Interviewer: The target is heat shock protein HspQ, and the binder is an 82-residue minibinder. Everything said here about structure and binding comes from a prediction model, not from a laboratory measurement. These are the two starting chains.
Target: MAPTARFYIGQIVYHRRLAYRGVVVDADPEYSGSDAWYDSVARSRPPRNEPWYRILVDGTEQETYVAERHLAPDPTGEPVRHPEVERSFRGYAEGRYQVDTH
Starting binder: GPSEVANRFVAIILEYFGKVADGLTEEEFEKEAKKIVASALERALGELGSEEDKEELRELAKLEEDEVEMLFSAMFVRLRKQ

Modelled complex:
Amino acid sequence: MAPTARFYIGQIVYHRRLAYRGVVVDADPEYSGSDAWYDSVARSRPPRNEPWYRILVDGTEQETYVAERHLAPDPTGEPVRHPEVERSFRGYAEGRYQVDTH
Amino acid sequence: GPSEVANRFVAIILEYFGKVADGLTEEEFEKEAKKIVASALERALGELGSEEDKEELRELAKLEEDEVEMLFSAMFVRLRKQ
Repeated sequence: MAPTARFYIGQIVYHRRLAYRGVVVDADPEYSGSDAWYDSVARSRPPRNEPWYRILVDGTEQETYVAERHLAPDPTGEPVRHPEVERSFRGYAEGRYQVDTH
Repeated sequence: GPSEVANRFVAIILEYFGKVADGLTEEEFEKEAKKIVASALERALGELGSEEDKEELRELAKLEEDEVEMLFSAMFVRLRKQ
């Protein structure tokens, strides 16, 4: 049985070790990248069989792809500054972003 | 918890990595990642005004090899699309 995702699209999170924050824009039920890339650069060996998330990183134009175990909910709930936020979500309220269902 | 100093440091790293990342082997990735972290540290220290913030950054920059790898593995989505 595939593990249940802890974080939702629009949730503001931070990386537990690197302490940067961002907003979830996509979630995969398990690692969906290439085997070659994983073997080459993922030497910390985060589990492939847990959810992985695409994160718009606050204060940047970049995104990251992070295993669930490395994330935690952002305690501040402050907005995320990223050019893709406005096109990705319809709004921000109560410490989270709302997905456009159109 | 999250840290503005850490966030800015990571932002600089991501900016630099975005300029160089395509096609790296494991050995090239490790070498390039170390150079990027060192360059980002120098730039971020130059931007900070308080000694407390600089000390926090110096502690962050003591990343172990697996922590550096974790940062750059988090950029996988970009490399996958290329």
How does the starting design sit?

Designer: It uses its N-terminal loop and helices 1, 2 and 4. At one end, binder Pro2, Ser3 and Asn7 meet the target around Tyr14, Ala19, Tyr20, Arg21 and Asp58. Ser3 and target Ala19 share a backbone-to-backbone hydrogen bond. Helix 4 runs across the middle: Asp66 forms a salt bridge with target Arg17, Glu69 pairs with target Arg43, and Phe76 lies among target Tyr31, Gly33, Trp37 and Tyr65.

Interviewer: The first candidate is A6I/A74M/F76M. What do the old residues do?

Designer: Ala6 sits against target Ala19, Ala74 shares a backbone hydrogen bond with target Tyr65, and Phe76 fills the aromatic patch just described. The trio is predicted to be strongly deleterious, so the starting design remains the running best. The model finds no reliable placement for this binder, so there are no new contacts to read. Bulkier side chains at two small alanines may be part of the problem, but the swaps aren't separated.

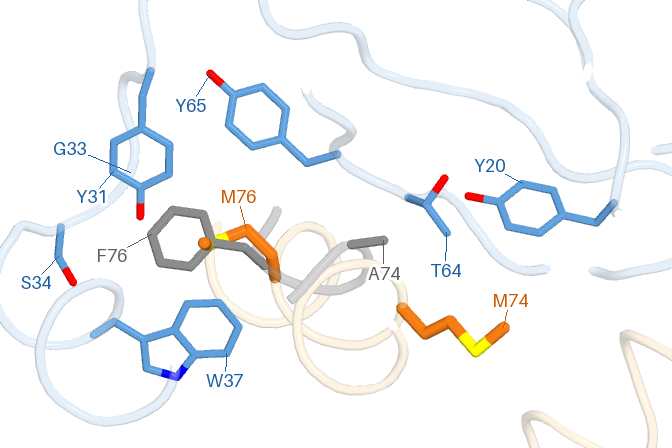
A74M and F76M in close-up, old side chains gray and new ones orange, with target residues including Trp37, Thr64 and Tyr65 in blue. These views use one predicted model apiece and draw its polar contacts as dashes; some don't hold up in repeat predictions, and the text doesn't count them.

Interviewer: Next, A6G/L14I/F76Y. Leu14 rests on target Val57, Gln62 and Thr64; Ala6 and Phe76 are as before.

Designer: This one ranks worse, and the starting design stays in front. Gly6 only grazes the target, Ile14 keeps Gln62 alone, and Tyr76 keeps Trp37 and Tyr65 but loses Tyr31 and Gly33. The Asp66 salt bridge to target Arg17 also disappears. My inference is that less hydrophobic contact costs binding, with no single swap to blame.

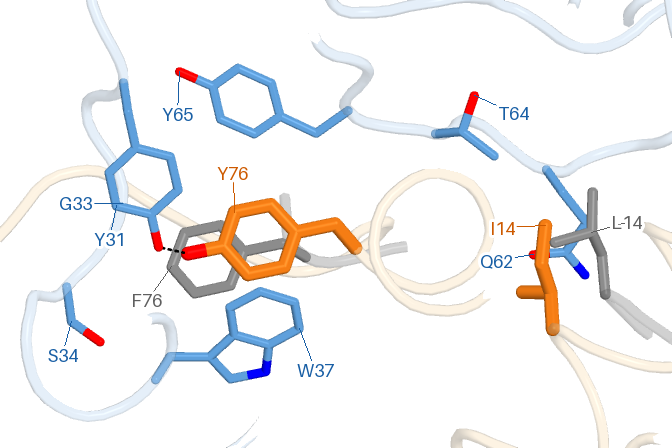
L14I and F76Y in close-up, near target Trp37, Gln62, Thr64 and Tyr65.

Interviewer: Now three swaps on helix 4: E67L/M75F/L79K.

Designer: Glu67 is only marginally in contact with target Arg17 and Leu18, Met75 is similarly marginal at Trp37 and Thr64, and Leu79 lies on Trp37. Computed binding goes up by a large margin, and this candidate becomes the running best. Leu67 now rests on target Leu18, joined there by binder Leu60, Leu63 and Asp66. Phe75 reaches Gln62, while Lys79 has no lasting contact. A hydrophobic cluster around Leu18 is a plausible source of the gain, though the three swaps arrive together.

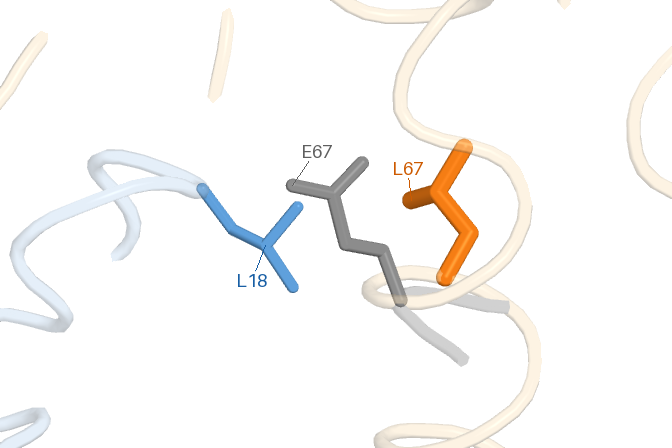
E67L beside target Leu18, with the old binder laid onto the new pose.

Interviewer: On that new background, P2K/A11S/D66E. What is at stake?

Designer: Pro2 touches target Tyr14, Arg21 and Pro75. Ala11 has slight contact with Gly59 and Thr60, and Asp66 holds its salt bridge to Arg17. The candidate is predicted to bind more weakly, so the E67L/M75F/L79K design is still the running best. Glu66 keeps the salt bridge and Ser11 changes little, but Lys2 loses its contacts and the Ser3–Ala19 backbone bond goes too. A positive charge near target Arg21 may be unwelcome.

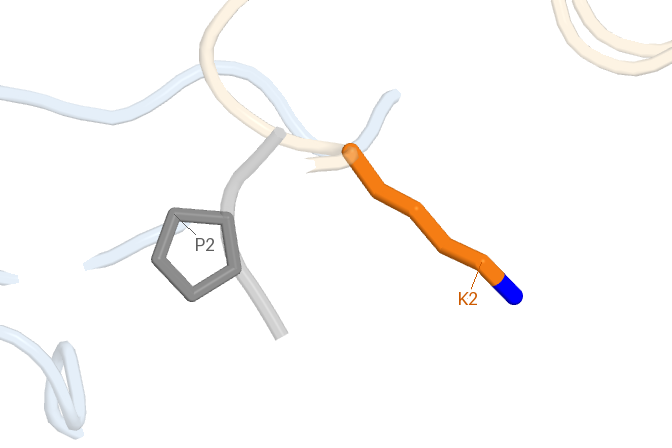
P2K, with the old binder laid onto the new pose; no target residue is close enough to be drawn.

Interviewer: P2L/N7Y/S73Y enlarges three side chains. What do the originals touch?

Designer: Pro2 is unchanged. Asn7 lies on target Tyr20 and hydrogen-bonds to the backbone of Arg21 and Asp58; Ser73 does the same to the backbone of Tyr65. The trio is predicted to diminish binding greatly, and the running best holds. The whole pose shifts: Leu2 keeps only Tyr14, Tyr7 leaves Tyr20 and Arg21 for Asp58, Gly59 and Arg81, and Tyr73 meets Trp52 and Tyr65. Ser3 again loses Ala19. Added bulk probably forces the move, but which swap drives it is unknown.

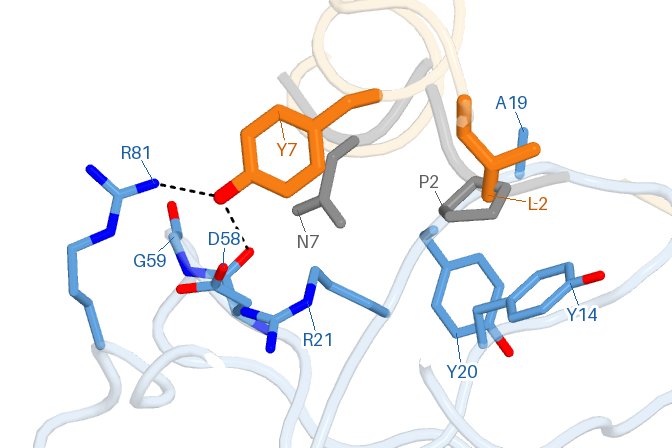
P2L and N7Y among target Tyr14, Tyr20, Arg21, Asp58 and Arg81.

Interviewer: L63S/A74G/R78N goes the other way, toward smaller. Leu63 rests on target Arg17 and Leu18, Ala74 only brushes Glu63 and Thr64, and Arg78 has no settled contact.

Designer: It is predicted to be neutral, so the running best is kept. Ser63 has just a trace of Leu18 left, and neither Gly74 nor Asn78 adds anything. Elsewhere, Glu26 meets target Trp37 and Met70 meets Thr64. Perhaps the other hydrophobic residues around Leu18 cover for the lost leucine.

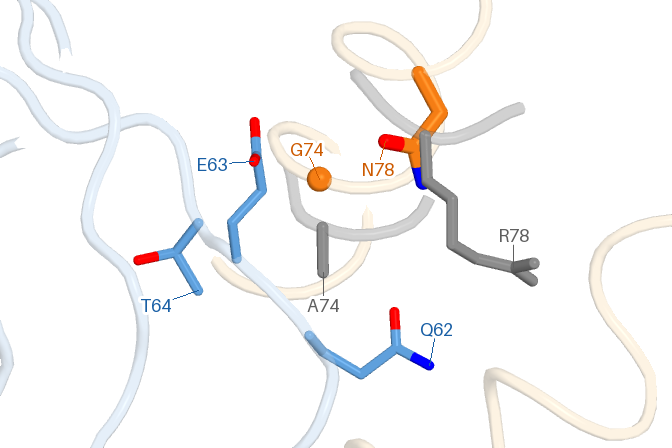
A74G and R78N near target Gln62, Glu63 and Thr64.

Interviewer: A6G/E30I/Q82Y?

Designer: Ala6 still touches target Ala19; Glu30 and Gln82 have no stable partner. The candidate ranks level with the running best and doesn't replace it. Gly6 slips to a faint contact with Leu18, Ile30 finds nothing, and Tyr82 lands on target Arg87. That contact sits at the edge, which may be why it adds so little.

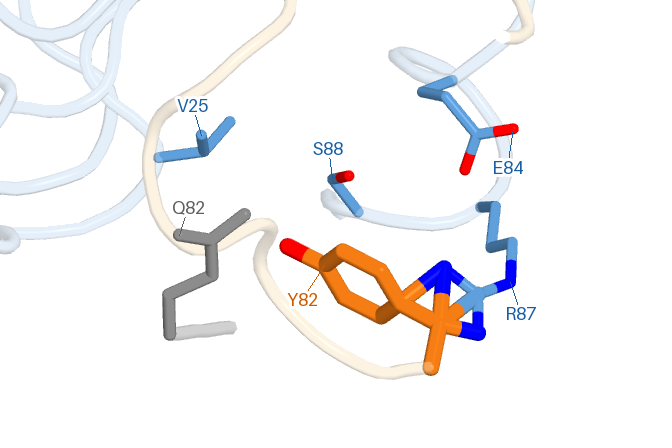
Q82Y near target Val25, Glu84, Arg87 and Ser88, with the old binder laid onto the new pose.

Interviewer: V10A/F72L/R78H. Val10 lies on target Tyr20, Phe72 on Trp37 and Val41, and Arg78 is free.

Designer: Computed binding holds steady, and the running best does not change. Ala10 keeps Tyr20, Leu72 keeps Val41 but not Trp37, and His78 stays free. New contacts from Phe17 to target Gln62 and from Val77 to Glu63 may offset the loss.

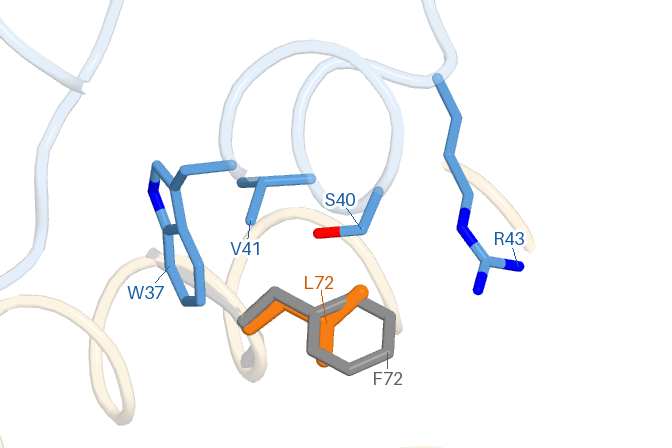
F72L beside target Trp37, Ser40, Val41 and Arg43.

Interviewer: N7D/L67I/F75W puts a negative charge where Asn7 meets target Tyr20, Arg21 and Asp58. Leu67 sits on Leu18, and Phe75 on Gln62.

Designer: The trio is predicted to be neutral, and the running best carries on. Asp7 keeps its hydrogen bond to the Arg21 backbone but sits near the like-charged Asp58. Ile67 has little left of Leu18, and Trp75 loses Gln62, which Phe17 picks up. Attraction to Arg21 may balance repulsion from Asp58.

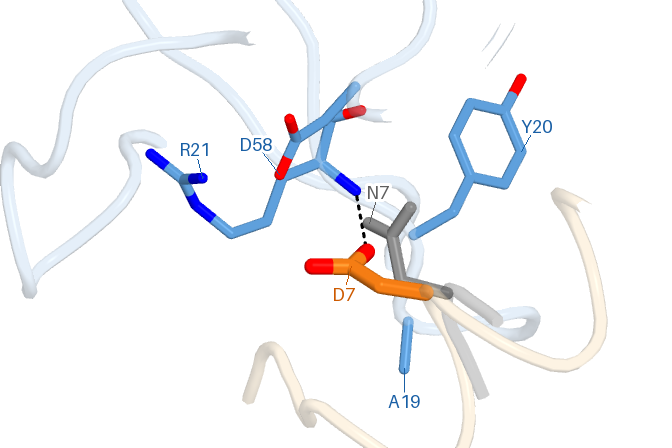
N7D among target Ala19, Tyr20, Arg21 and Asp58.

Interviewer: A6Q/L67I/F75T revisits those last two positions and adds glutamine at Ala6, beside target Ala19.

Designer: It ranks worse, leaving the running best in place. Gln6 still touches Ala19, but the Ser3–Ala19 backbone bond is gone, Pro2 trades Pro75 for Ala19, and Asn7 leaves Tyr20. Thr75 has no steady contact. Since L67I also sits in the neutral trio before this one, suspicion falls on Gln6 or Thr75; the longer Gln6 may disturb the loop.

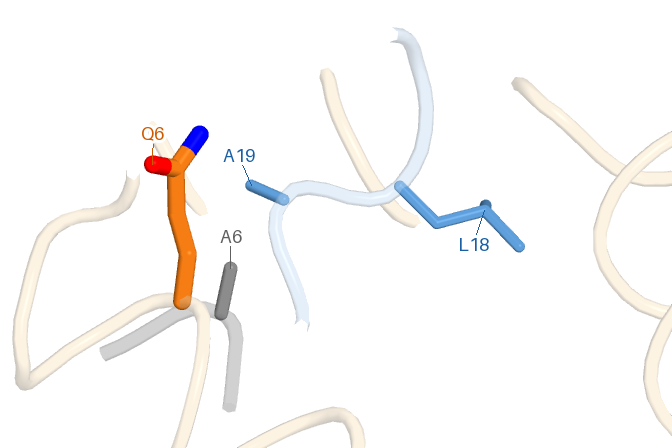
A6Q beside target Leu18 and Ala19.

Interviewer: E26Y/E30N/Q82K changes three residues with no steady contact in the running best.

Designer: Its predicted effect is negligible, and the running best is retained. Tyr26 gains a hydrogen bond to target Ser40, and Glu69 gains bonds to the backbone of Arg43 and Ser44. Asn30 and Lys82 stay free. The contacts don't explain why these gains count for nothing.

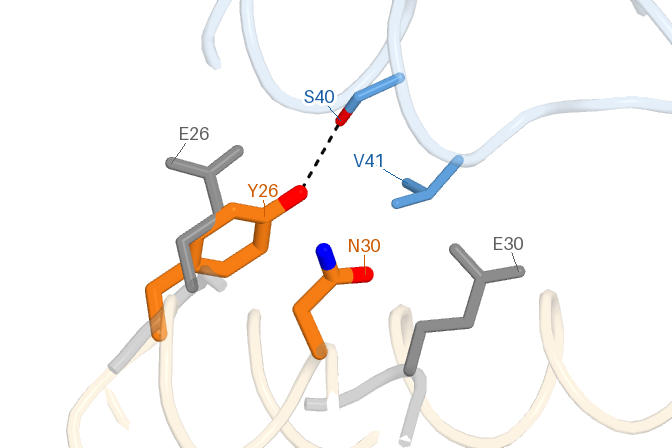
E26Y and E30N near target Ser40 and Val41, with the old binder laid onto the new pose.

Interviewer: G1M/E26L/F72L. Gly1 just reaches target Tyr14 and Ala19, Glu26 is free, and Phe72 covers Trp37 and Val41.

Designer: This candidate is predicted to bind more tightly, and it takes over as the running best. Met1 forms a backbone hydrogen bond to Tyr14 and rests on Pro75. Leu26 covers Trp37, while Leu72 keeps Val41 and bonds to Trp37 through its backbone. Glu65 also forms a salt bridge with Arg43. F72L appears earlier in a neutral trio, so the added hydrophobic contact from Met1 or Leu26 is the likelier source, though neither is isolated.

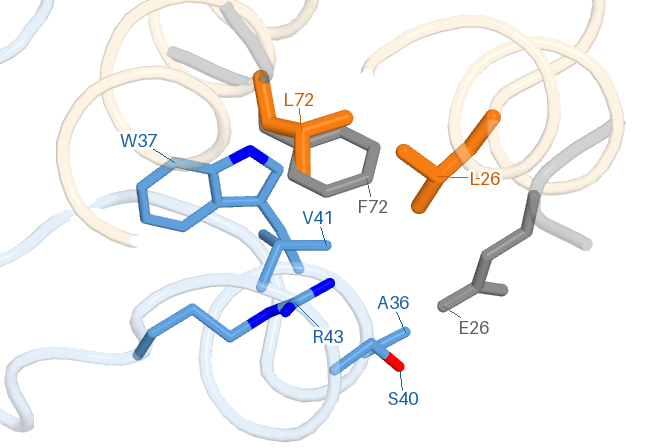
E26L and F72L around target Trp37, Ser40, Val41 and Arg43.

Interviewer: From there, P2I/L26I/L67Y. Pro2 touches target Tyr14, Arg21 and Pro75, Leu26 covers Trp37, and Leu67 covers Leu18.

Designer: Computed binding goes down, so the G1M/E26L/F72L design keeps its place. Ile26 and Tyr67 hold their main contacts, but Ile2 retains only Tyr14. The backbone bonds from Met1 to Tyr14 and from Ser3 to Ala19 both vanish. Ile2 may upset the loop, though L26I can't be ruled out.

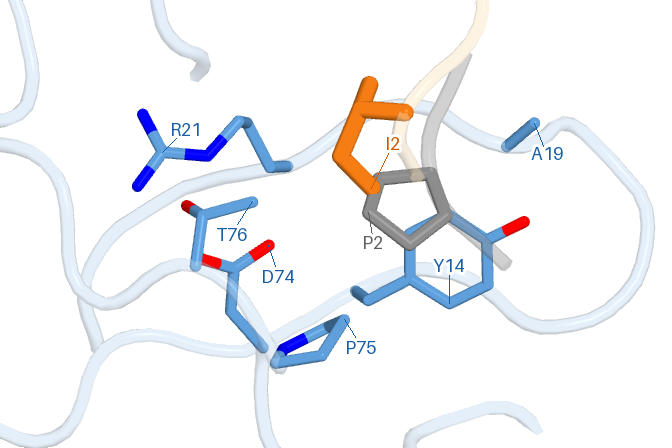
P2I among target Tyr14, Ala19, Arg21, Asp74 and Pro75.

Interviewer: P2A/N7Q/L67Y keeps that tyrosine but tries a small residue at Pro2 and a longer amide at Asn7.

Designer: The trio ranks about even with the running best, which stays. Ala2 keeps only target Arg21. Gln7 preserves Asn7's contact with Tyr20 and its bonds to the backbone of Arg21 and Asp58, and Tyr67 stays on Leu18. The Ser3–Ala19 bond survives, which may be why the loop tolerates the change.

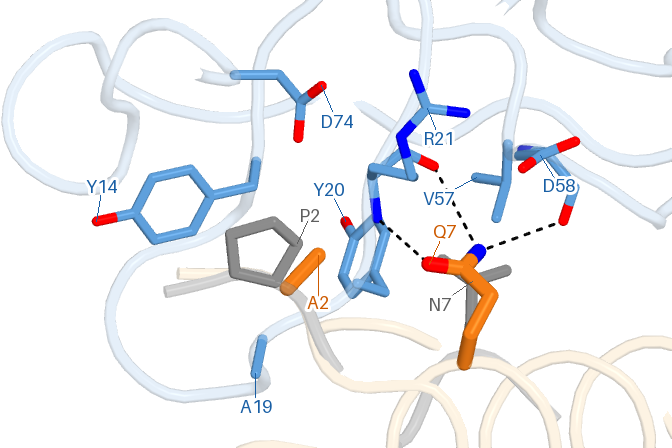
P2A and N7Q near target Tyr14, Tyr20, Arg21 and Asp58.

Interviewer: K19E/S73G/R78H. Lys19 is free, Ser73 touches target Trp37 and Tyr65 and bonds to Tyr65's backbone, and Arg78 bonds to Gln62.

Designer: No real change is predicted, so the running best is unaltered. Glu19 and His78 have no steady contact, and Gly73 barely meets Val41 and Tyr65. Two hydrogen bonds disappear without a visible penalty, and the contacts don't say why.

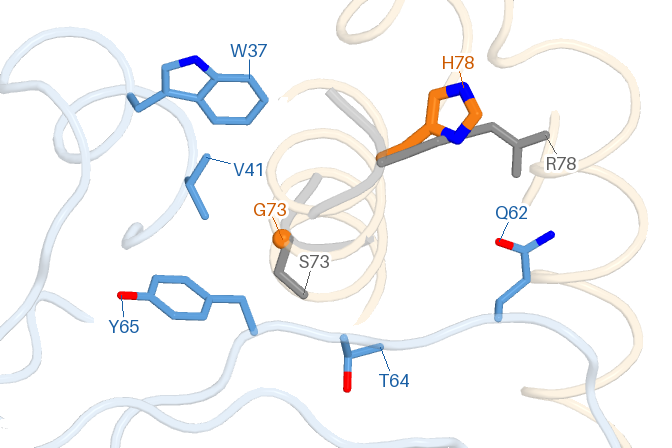
S73G and R78H near target Trp37, Val41, Gln62 and Tyr65.

Interviewer: E69K/F76M/R78T reverses a charge. Glu69 touches target Ala42 and bonds to Ser44 and to the backbone of Arg43 and Ser44. Phe76 covers Gly33, Trp37 and Tyr65; Arg78 bonds to Gln62.

Designer: This too is predicted to be neutral, and the running best remains. Lys69 keeps a bond to Ser44 and shifts onto Val41, Met76 still covers Trp37 and Tyr65, and Thr78 hardly meets Gln62. The Glu65–Arg43 salt bridge is lost. Met76's retained hydrophobic contact may help hold the pose.

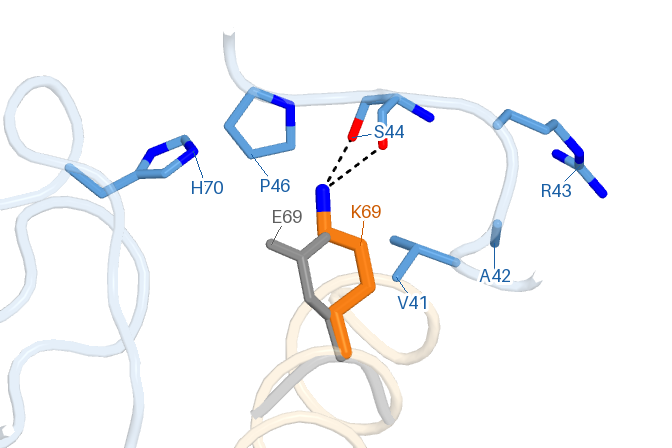
E69K among target Val41, Ala42, Arg43, Ser44 and His70.

Interviewer: Which design stands at the end?

Designer: The G1M/E26L/F72L candidate, which also carries E67L/M75F/L79K. It ranks far better than the starting design.
Final binder: MPSEVANRFVAIILEYFGKVADGLTLEEFEKEAKKIVASALERALGELGSEEDKEELRELAKLEEDLVEMLLSAFFVRKRKQ

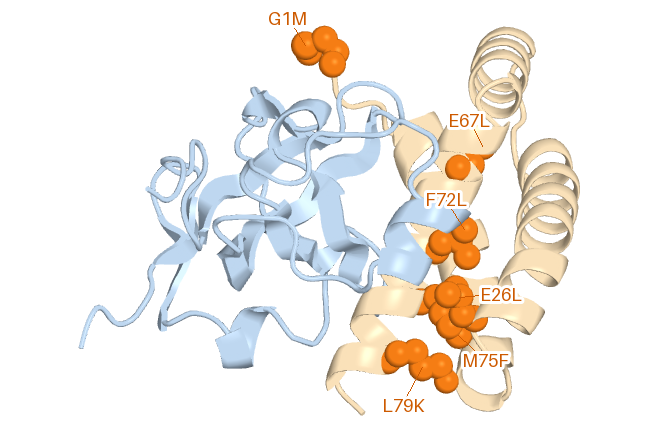
The whole final complex, target pale blue and binder pale orange, with side chains that differ from the start as orange spheres.

Interviewer: So what does this target want from a binder?

Designer: The predictions favor four things.

First, an undisturbed N-terminal loop. Every candidate with a resolved pose that loses the Ser3–Ala19 backbone bond ranks worse. Lysine, leucine and isoleucine at Pro2 all occur in such candidates, while alanine occurs in a neutral one that keeps the bond. Proline is the safe choice, and Met1 may add grip at Tyr14 and Pro75.

Second, hydrophobic cover for target Leu18 and Trp37. Leucines at 67 and 26 arrive in the two improving trios, though neither is proven alone. Position 67 tolerates isoleucine or tyrosine in neutral company. At position 76, phenylalanine or methionine can cover Trp37 and Tyr65; methionine also occurs in the failed first trio, so that failure need not be its doing.

Third, a small side chain at position 6 and a modest polar one at position 7. Glycine at 6 has mixed results, while isoleucine and glutamine appear only in losing trios. Asparagine, glutamine and even aspartate serve at 7; tyrosine appears only in a trio that shifts the pose.

Fourth, an acid at position 66 to pair with target Arg17. That is a sensible match of charges, but no candidate tests its removal. Position 78 is forgiving: asparagine, histidine and threonine all appear in neutral trios.

What to avoid is bulk or positive charge at Pro2, and bulk at Ala6. Nor should contacts be counted as if each were worth the same: several come and go here with no predicted effect.